A tryptophan on a helix stands out on the surface we want to cover: a broad, flat, mostly greasy side chain with a lysine beside it. A second tryptophan, on a glycine-rich loop, marks the other side of the site. The target is dihydropteridine reductase from Endopterygota, an enzyme that uses NADH to regenerate tetrahydrobiopterin. The binder is a minibinder of 82 residues.

Target sequence: MSAGRVVIYGGKGALGSACVDHFKANNYWVGSIDLTENEKADVSIVVPRDASWVEQEETVVSKVGESLAGEKLDAVICVAGGWAGGNAKKDLAKNADLMWKQSVLTSAISAAVAAQHLKAGGLLALTGAKPALEGTPGMIGYGMAKAAVHQLTRSLGAEKSGLPAGSLAVSILPVTLDTPMNRKWMPDADFGTWTPLTEVAGLFLKWTQDQERPKTGSLLQLITTNGITQLIAAE

Starting binder sequence: LVEFLRELFENAEDEEEYKAVIEQIMEIMQELAQEIRESGDPEAKEELKELMDIMEEVGPHIEGMDGFFYSVYEFFKDVLNR

This is the structural model for those sequences.
Amino acid sequence: MSAGRVVIYGGKGALGSACVDHFKANNYWVGSIDLTENEKADVSIVVPRDASWVEQEETVVSKVGESLAGEKLDAVICVAGGWAGGNAKKDLAKNADLMWKQSVLTSAISAAVAAQHLKAGGLLALTGAKPALEGTPGMIGYGMAKAAVHQLTRSLGAEKSGLPAGSLAVSILPVTLDTPMNRKWMPDADFGTWTPLTEVAGLFLKWTQDQERPKTGSLLQLITTNGITQLIAAE
Amino acid sequence: LVEFLRELFENAEDEEEYKAVIEQIMEIMQELAQEIRESGDPEAKEELKELMDIMEEVGPHIEGMDGFFYSVYEFFKDVLNR
Repeated sequence: MSAGRVVIYGGKGALGSACVDHFKANNYWVGSIDLTENEKADVSIVVPRDASWVEQEETVVSKVGESLAGEKLDAVICVAGGWAGGNAKKDLAKNADLMWKQSVLTSAISAAVAAQHLKAGGLLALTGAKPALEGTPGMIGYGMAKAAVHQLTRSLGAEKSGLPAGSLAVSILPVTLDTPMNRKWMPDADFGTWTPLTEVAGLFLKWTQDQERPKTGSLLQLITTNGITQLIAAE
Repeated sequence: LVEFLRELFENAEDEEEYKAVIEQIMEIMQELAQEIRESGDPEAKEELKELMDIMEEVGPHIEGMDGFFYSVYEFFKDVLNR
């Protein structure tokens, strides 16, 4: 008998894979939502690339519901996203549109899953970015989308957001995560300032279990120094 | 060399081809970063800037690697600003 049920939107990425591993190691039923199959998850929902975003939302919400067989989720965790560099001189509208789709619309679909399938008092976790608390002149489209995720989180934490009663809606705002790919290509960086993937997955598990929960609607900066990660709420 | 890598990027048609372009670019960027740290070579700095421009254009073609691209951008920007 499982400890509960969670879905990870973006389960194939570095953080998503770490979250799948961590929740499964703690006896959770884990659903993965991504562009490709996730063999480690108990259920894998593959999103068709060429479907409209409305169709993607309908498919994901429906397939999550079918997989639950009348049960409810303890958490919905969205770690999907994309990146585009560039300032105002280079393809800003194109980059903004793409970043909106990859970060904001994936977060919106995660919220729709939570509205329909999250238990009362469950967790909805989204992923922002600490740099997007300020201007990002070298990656404007990226910064716009992440700021929109921050606004979405605050909206979802307000009364009458459409989430189940007592839901916690929260965003983590990382700077740099400690991933194998980052280590491979930046071996001379100071790894003590990179946030471990297991630290982040551990936070999601704690919050899923009603432990040390932040205030709903919070944006939580992940600041790591000398290997120690602090959570600092953004105002 | 930069023009060759830009042509490889422009001819890429799927995610795996874009990832192969990333690997070639990253290998060269690491070598340039070491050269810049050791000697401050202004030609190495110019080549690094050009490769970072290609990486900015590659990023949008690959979903789920936003943390990597962000980290690369910030790390090599610091190398250029030494």

The helix tryptophan is the target's Trp185, and its loop counterpart is Trp83. In the starting design, the binder's helix 2 lies over Trp185 through Glu23, Met26, Glu27 and Gln30, while Arg37 pairs with the target's Asp188. Helix 4 runs past both tryptophans, with Phe68 against Trp185 and Phe69 and Tyr73 against Trp83. Its Asp66 forms a salt bridge with the target's Lys146. All structures and outcomes here come from computation; nothing has been measured. Each mutant is compared with the working design, the best so far. Pause after each edit is named and guess how it fares.

The first mutant carries E23F, on helix 2 of the binder. Glu23 forms a salt bridge with the target's Lys184 and also lies against Trp185. The mutant ranks far lower, so the starting design remains the working design. The model cannot place Phe23 with confidence. Phenylalanine has no charge to offer Lys184, which may be part of the problem.

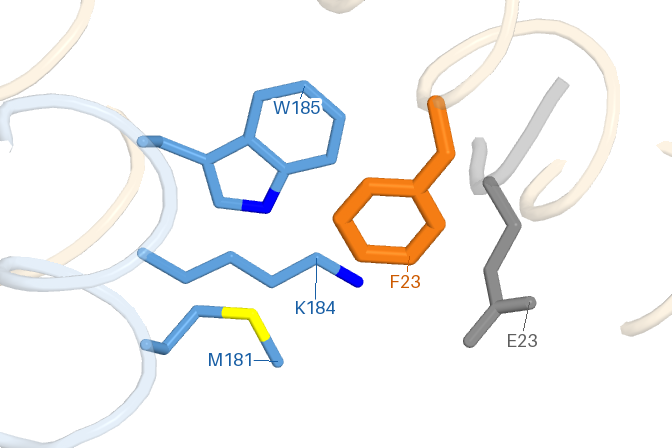
Close-up of E23F, with the old side chain in gray, the new one in orange and the target's Met181, Lys184 and Trp185 in blue. These views use one predicted model apiece and draw its polar contacts as dashes; the discussion ignores those that don't recur across predictions.

Next comes F76L, near the end of helix 4. Phe76 makes only light contact with the target's Trp185. This edit is predicted to impair binding, and it is not kept. Leu76 has no lasting contact with the target. Nearby, the binder's Phe68 gains the target's Asn182, but Tyr70 loses Val175. Leucine is smaller than phenylalanine and has no ring, which probably costs it the touch on Trp185.

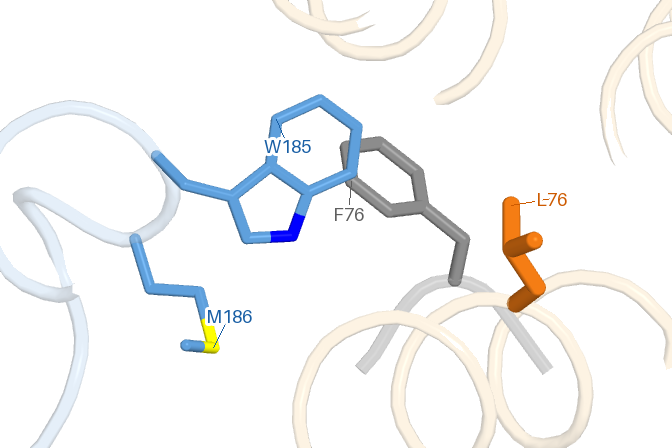
Close-up of F76L beside the target's Trp185 and Met186.

The third mutant carries F69M, also on helix 4. Phe69 sits against the target's Trp83. The mutant is expected to be a weaker binder, and the working design stands. Met69 still reaches Trp83, so contact alone is not the whole story. Elsewhere the binder loses Glu23's salt bridge with Lys184, Tyr70's contact with Val175 and Ser71's contact with Met186. A likely factor is that methionine is greasy but not aromatic, and so a poorer partner for a tryptophan.

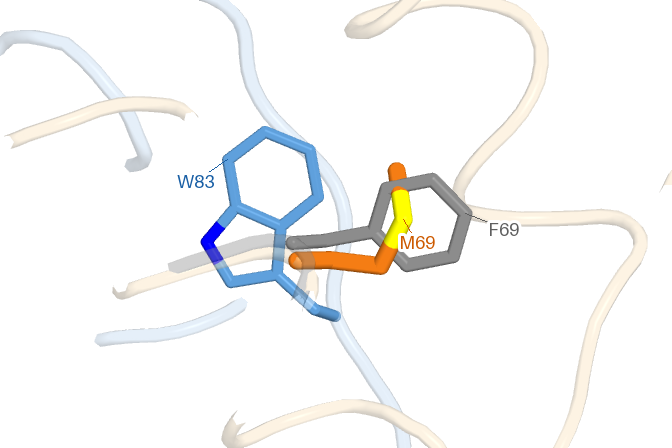
Close-up of F69M beside the target's Trp83.

Now P60A, on helix 3. Pro60 rests against the target's Ala84. Predicted binding is improved, and the edit joins the working design. Ala60 makes only light contacts, with Trp83, Ala84 and Leu98 of the target. These do not explain the gain, though the smaller side chain may ease the fit.

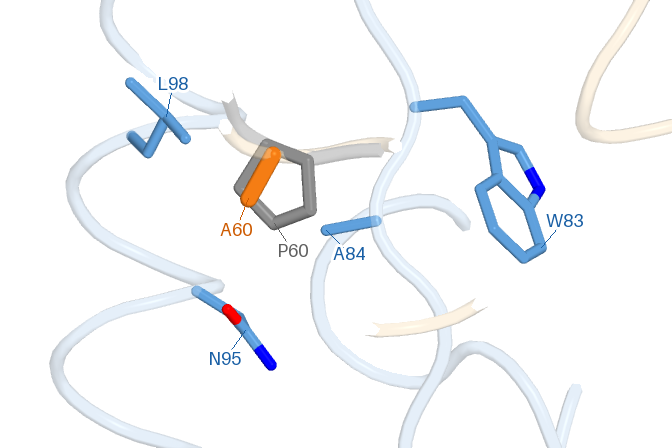
Close-up of P60A near the target's Trp83, Ala84, Asn95 and Leu98.

The next edit is Y73P, within helix 4. Tyr73 touches Trp83, Gly138 and Met139 on the target. The mutant is expected to be a much weaker binder, and Tyr73 stays. The model finds no trustworthy placement for Pro73. Proline lacks the tyrosine's aromatic ring and tends to disrupt a helix, so either effect could contribute.

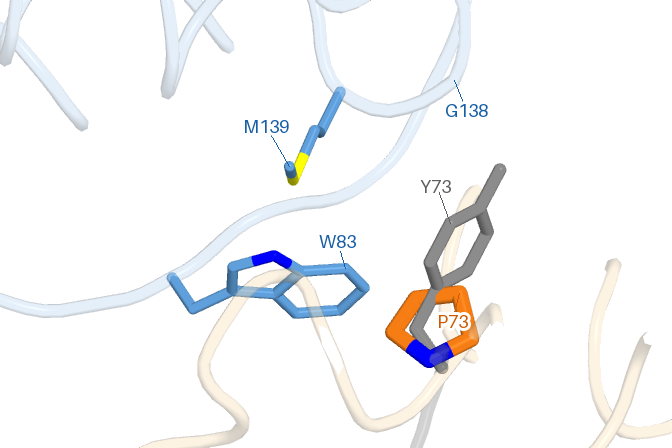
Close-up of Y73P near the target's Trp83, Gly138 and Met139.

We return to Phe69, still against the target's Trp83, this time with F69I. This mutant ranks far below the working design, which is unchanged. Ile69 has no reliably modelled position. Like methionine, isoleucine is greasy but has no ring, so both results are consistent with a preference for an aromatic side chain against Trp83.

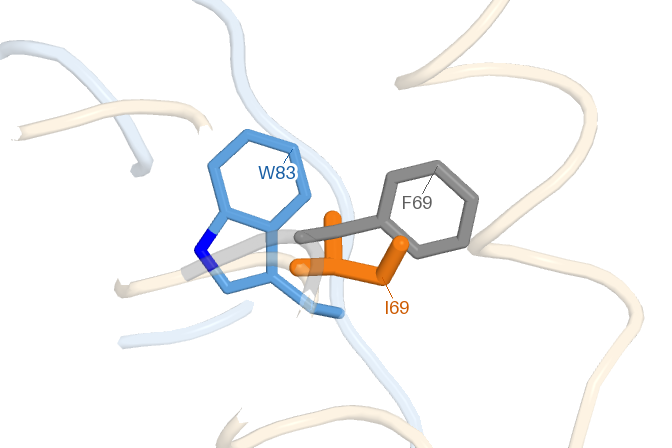
Close-up of F69I beside the target's Trp83.

F75Y adds a hydroxyl group to a ring on helix 4. Phe75 lies against the target's Met186 and Ala189. The edit is predicted to improve binding, and the working design now carries Tyr75 as well as Ala60. Tyr75 keeps Met186 but not Ala189. Other binder residues shift too: Met55 reaches Trp83, the backbone of Ala60 hydrogen-bonds to Gln102, and Ser71 hydrogen-bonds to Thr176, while Gln30 loses its hydrogen bond to the backbone of Trp185. The new hydroxyl has no recorded bond to the target, so the benefit may come through these neighbours.

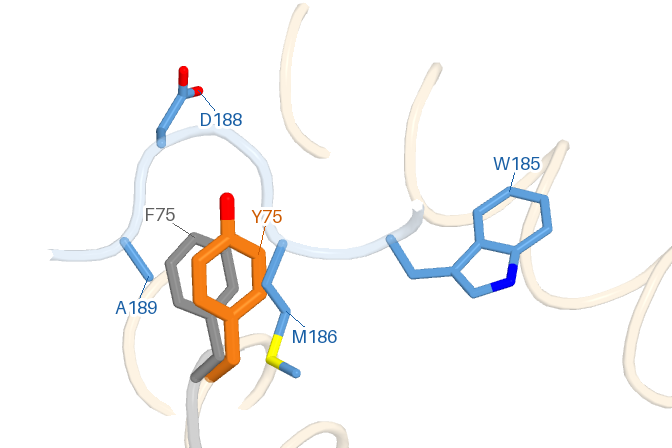
Close-up of F75Y near the target's Trp185, Met186, Asp188 and Ala189.

D66E, at the start of helix 4, lengthens an acid without changing its charge. Asp66 touches the target's Gly81, Gly82 and Trp83 and forms a salt bridge with Lys146. Predicted binding is essentially unchanged, and Asp66 is retained. Glu66 keeps all of those contacts and adds Tyr142, including a hydrogen bond. Tyr70 gains Trp83 and Val175, and Ser71 gains a hydrogen bond to Asn182. Against that, Met55 loses Trp83, and the backbone of Ala60 loses its hydrogen bonds to Trp83 and Gln102. The longer side chain probably reaches further, but the gains and losses may offset each other.

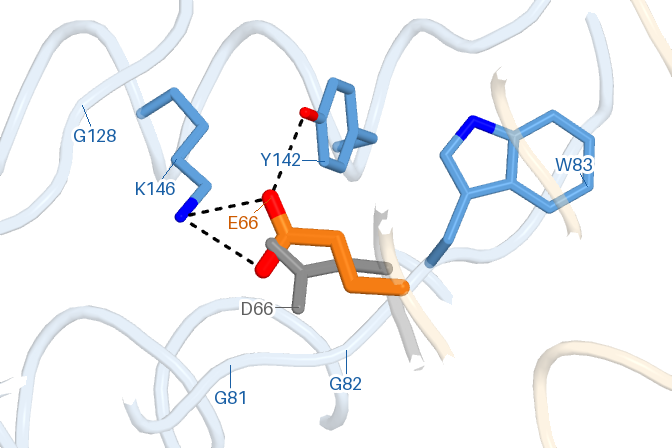
Close-up of D66E near the target's Gly81, Gly82, Trp83, Gly128, Tyr142 and Lys146.

One position along is G67N. Gly67 has no side chain and no lasting contact with the target. The mutant ranks higher, and Asn67 enters the working design. Its side chain hydrogen-bonds to the backbone of the target's Val175 and Leu177 and to Asn182, and it also lies against Thr176 and Leu177. The binder's Tyr70 gains Tyr142 and Val175. A polar amide suits a stretch of exposed backbone, which is the likely reason for the gain.

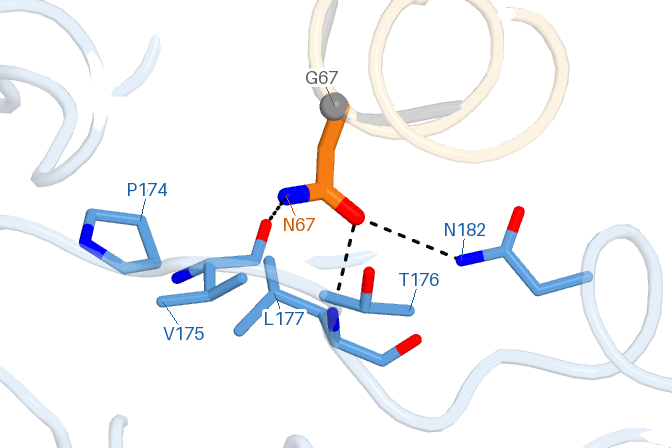
Close-up of G67N near the target's Pro174, Val175, Thr176, Leu177 and Asn182.

On helix 3, the edit D53E again swaps one acid for a longer one. Asp53 has no lasting contact with the target in the working design. The mutant's predicted binding is about the same, and Asp53 stays. Glu53 finds no lasting contact either, which fits the flat result.

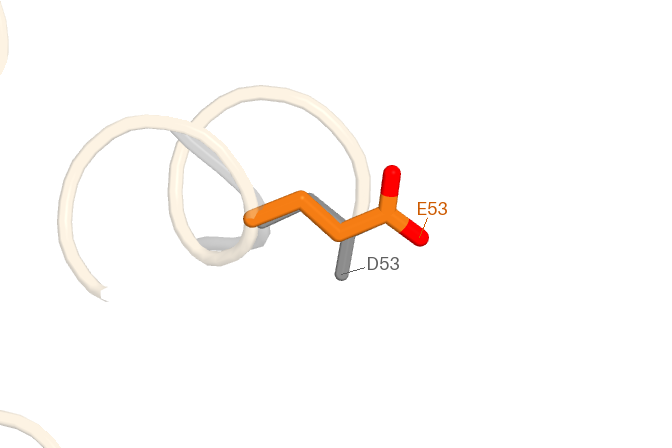
Close-up of D53E, with no target residue near enough to be drawn.

E63T falls in the loop before helix 4. Glu63 touches the target's Leu35 and Gln102 and forms a salt bridge with Arg49. The mutant ranks level with the working design, and Glu63 is kept. Thr63 retains only Gln102. Threonine is smaller and uncharged, so it cannot pair with Arg49, yet the prediction registers little cost.

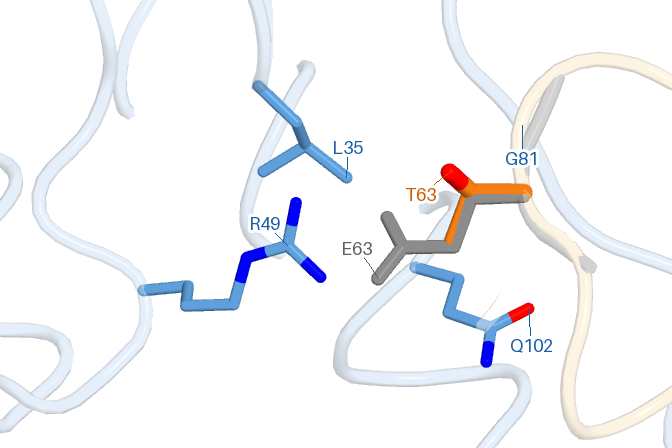
Close-up of E63T near the target's Leu35, Arg49, Gly81 and Gln102.

With E56L, a charged side chain on helix 3 becomes a greasy one. Glu56 lies against the target's Trp83 and Gly85, and its backbone hydrogen-bonds to that of Gly85. The edit is predicted to impair binding and is dropped. Leu56 still touches both residues, but the backbone hydrogen bond is gone. So are Glu23's salt bridge with Lys184, Glu57's contact with Lys90 and the hydrogen bond from Ala60's backbone to Gln102. Losing the acid's charge and polarity may matter here more than gaining a greasy surface.

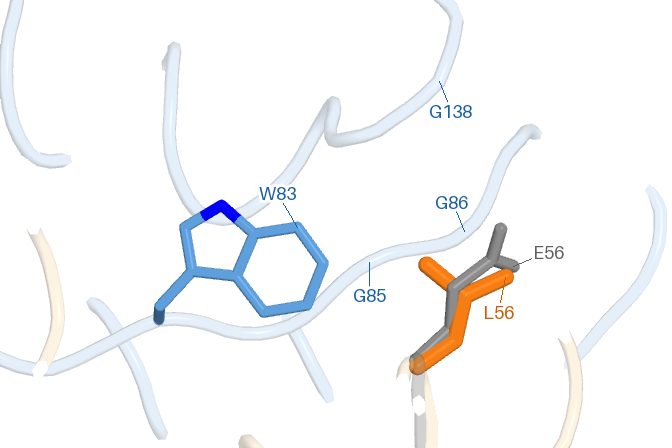
Close-up of E56L near the target's Trp83, Gly85, Gly86 and Gly138.

E23R revisits helix 2 with a reversed charge. Glu23 still pairs with the target's Lys184 and lies against Trp185. Predicted binding is unchanged, and Glu23 remains. Arg23 makes only slight contact with Trp185, and its positive charge cannot form a salt bridge with a lysine. Losing that bridge is therefore not enough to explain the poor result with phenylalanine, at least in this later design.

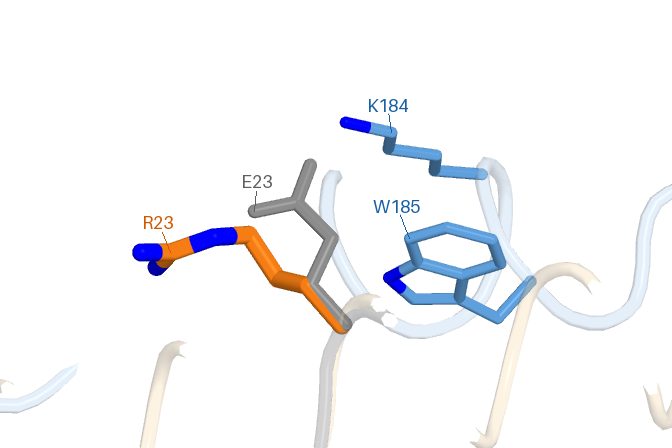
Close-up of E23R near the target's Lys184 and Trp185.

Q30V, also on helix 2, trades a polar side chain for a smaller, greasy one. Gln30 lies against the target's Trp185. The mutant is expected to bind about as well as the working design, and Gln30 is kept. Val30 holds the contact with Trp185, while Tyr73 loses Gly138. Trp185 offers a largely nonpolar surface, which may be why either side chain is accepted.

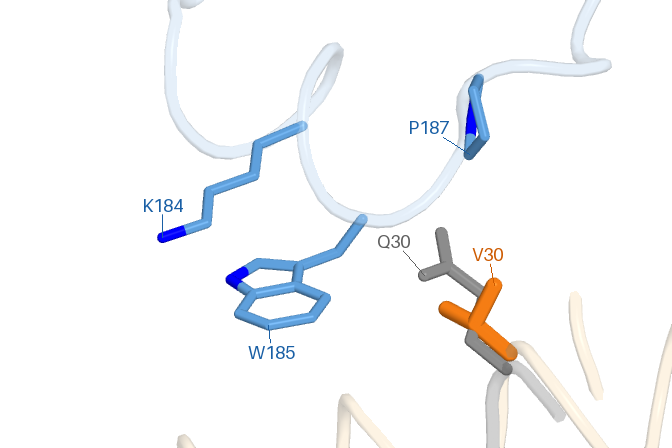
Close-up of Q30V near the target's Lys184, Trp185 and Pro187.

E56Y tests an aromatic ring where Glu56 touches the target's Trp83 and Gly85 and shares a backbone hydrogen bond with Gly85. The mutant ranks lower, and Glu56 stays. Tyr56 touches the same two residues, but the backbone bond disappears, along with the same contacts of Glu23, Glu57 and Ala60 that are lost with leucine. Neither replacement carries the acid's charge, which may be the shared weakness.

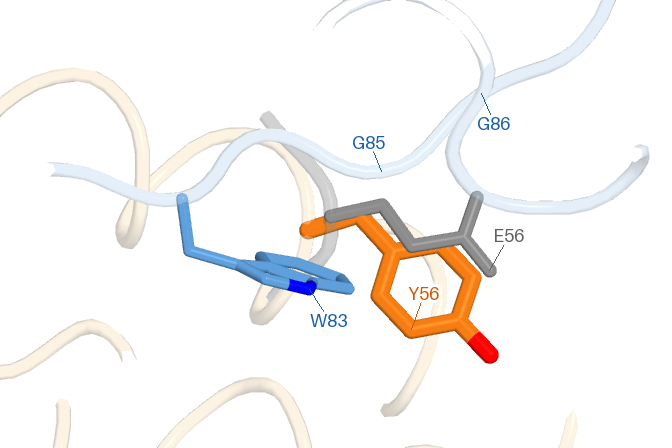
Close-up of E56Y near the target's Trp83, Gly85 and Gly86.

The next mutant combines three edits, Q30V/D66E/F76Y. In the working design, Gln30 lies against the target's Trp185, Asp66 touches Gly81, Gly82 and Trp83 and pairs with Lys146, and Phe76 makes light contact with Trp185. Together the edits are predicted to improve binding, and all three are carried forward. Val30 now touches Pro187 as well as Trp185, Glu66 adds contact and a hydrogen bond with Tyr142, and the side chain of Tyr76 hydrogen-bonds to the backbone of Trp185. Glu63 gains a hydrogen bond to Gln102, while Ala60 loses its backbone hydrogen bonds to Trp83 and Gln102, and Asn67 loses Thr176. The extra polar bonds may help, but F76Y has not been tried alone, so the gain belongs to the set.

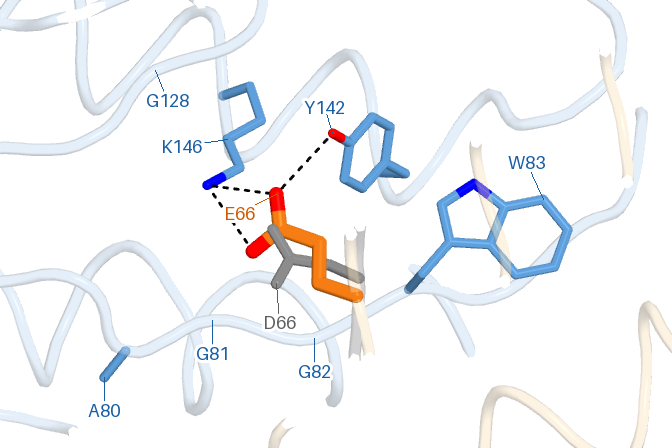
Close-up of D66E, one of the three edits, near the target's Ala80, Gly81, Gly82, Trp83, Gly128, Tyr142 and Lys146.

V72A trims a side chain on helix 4. Val72 lies against the target's Met186. Predicted binding is about the same, and Val72 stays. Ala72 still touches Met186; Asn67 regains Thr176 and Phe68 gains Met186, while Glu63 loses Leu35. The smaller side chain seems to be enough here.

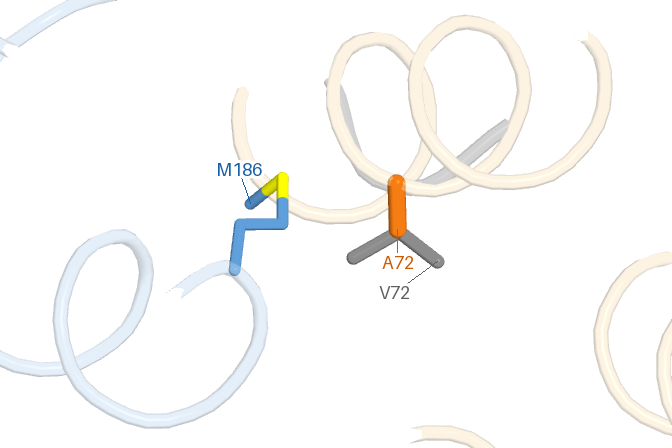
Close-up of V72A beside the target's Met186.

That is the last mutant. The overall best is the Q30V/D66E/F76Y mutant, which also carries P60A, F75Y and G67N. It ranks far above the starting design, and its interface is modelled with confidence.

Final binder sequence: LVEFLRELFENAEDEEEYKAVIEQIMEIMVELAQEIRESGDPEAKEELKELMDIMEEVGAHIEGMENFFYSVYEYYKDVLNR

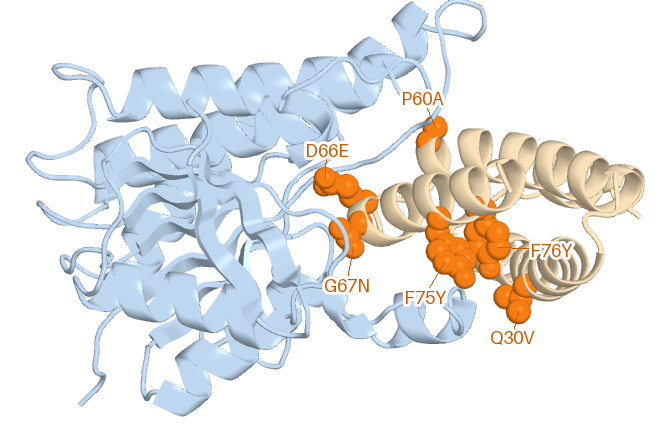
The whole final complex, with the target in pale blue, the binder in pale orange and the side chains that differ from the start shown as orange spheres.

What does this target want from a binder? Around Trp83, the predictions favor an aromatic side chain at position 69, since both greasy substitutes without a ring rank lower. They also favor keeping Tyr73 rather than proline, although no other replacement is tested there. At position 56, an acid beats both leucine and tyrosine, even though all three touch Trp83 and Gly85. Alanine is preferred to proline at position 60, for reasons the contacts leave open.

Along helix 4, a polar side chain at position 67 that can bond to the target's exposed backbone is favored over glycine. Tyrosine is favored over phenylalanine at position 75. At position 76, leucine is disfavored against phenylalanine; tyrosine looks promising, but only as part of a set. An acid at position 66 keeps the salt bridge with Lys146, and either length is accepted when tested alone.

Over Trp185, position 30 tolerates glutamine or valine. Position 23 tolerates glutamate or arginine but not phenylalanine, so its salt bridge with Lys184 looks dispensable. The edits tried at positions 53, 63 and 72 also change little, which marks these as places with some freedom. The things to avoid are proline within helix 4, ringless side chains against Trp83 at position 69, and the assumption that more greasy surface always helps.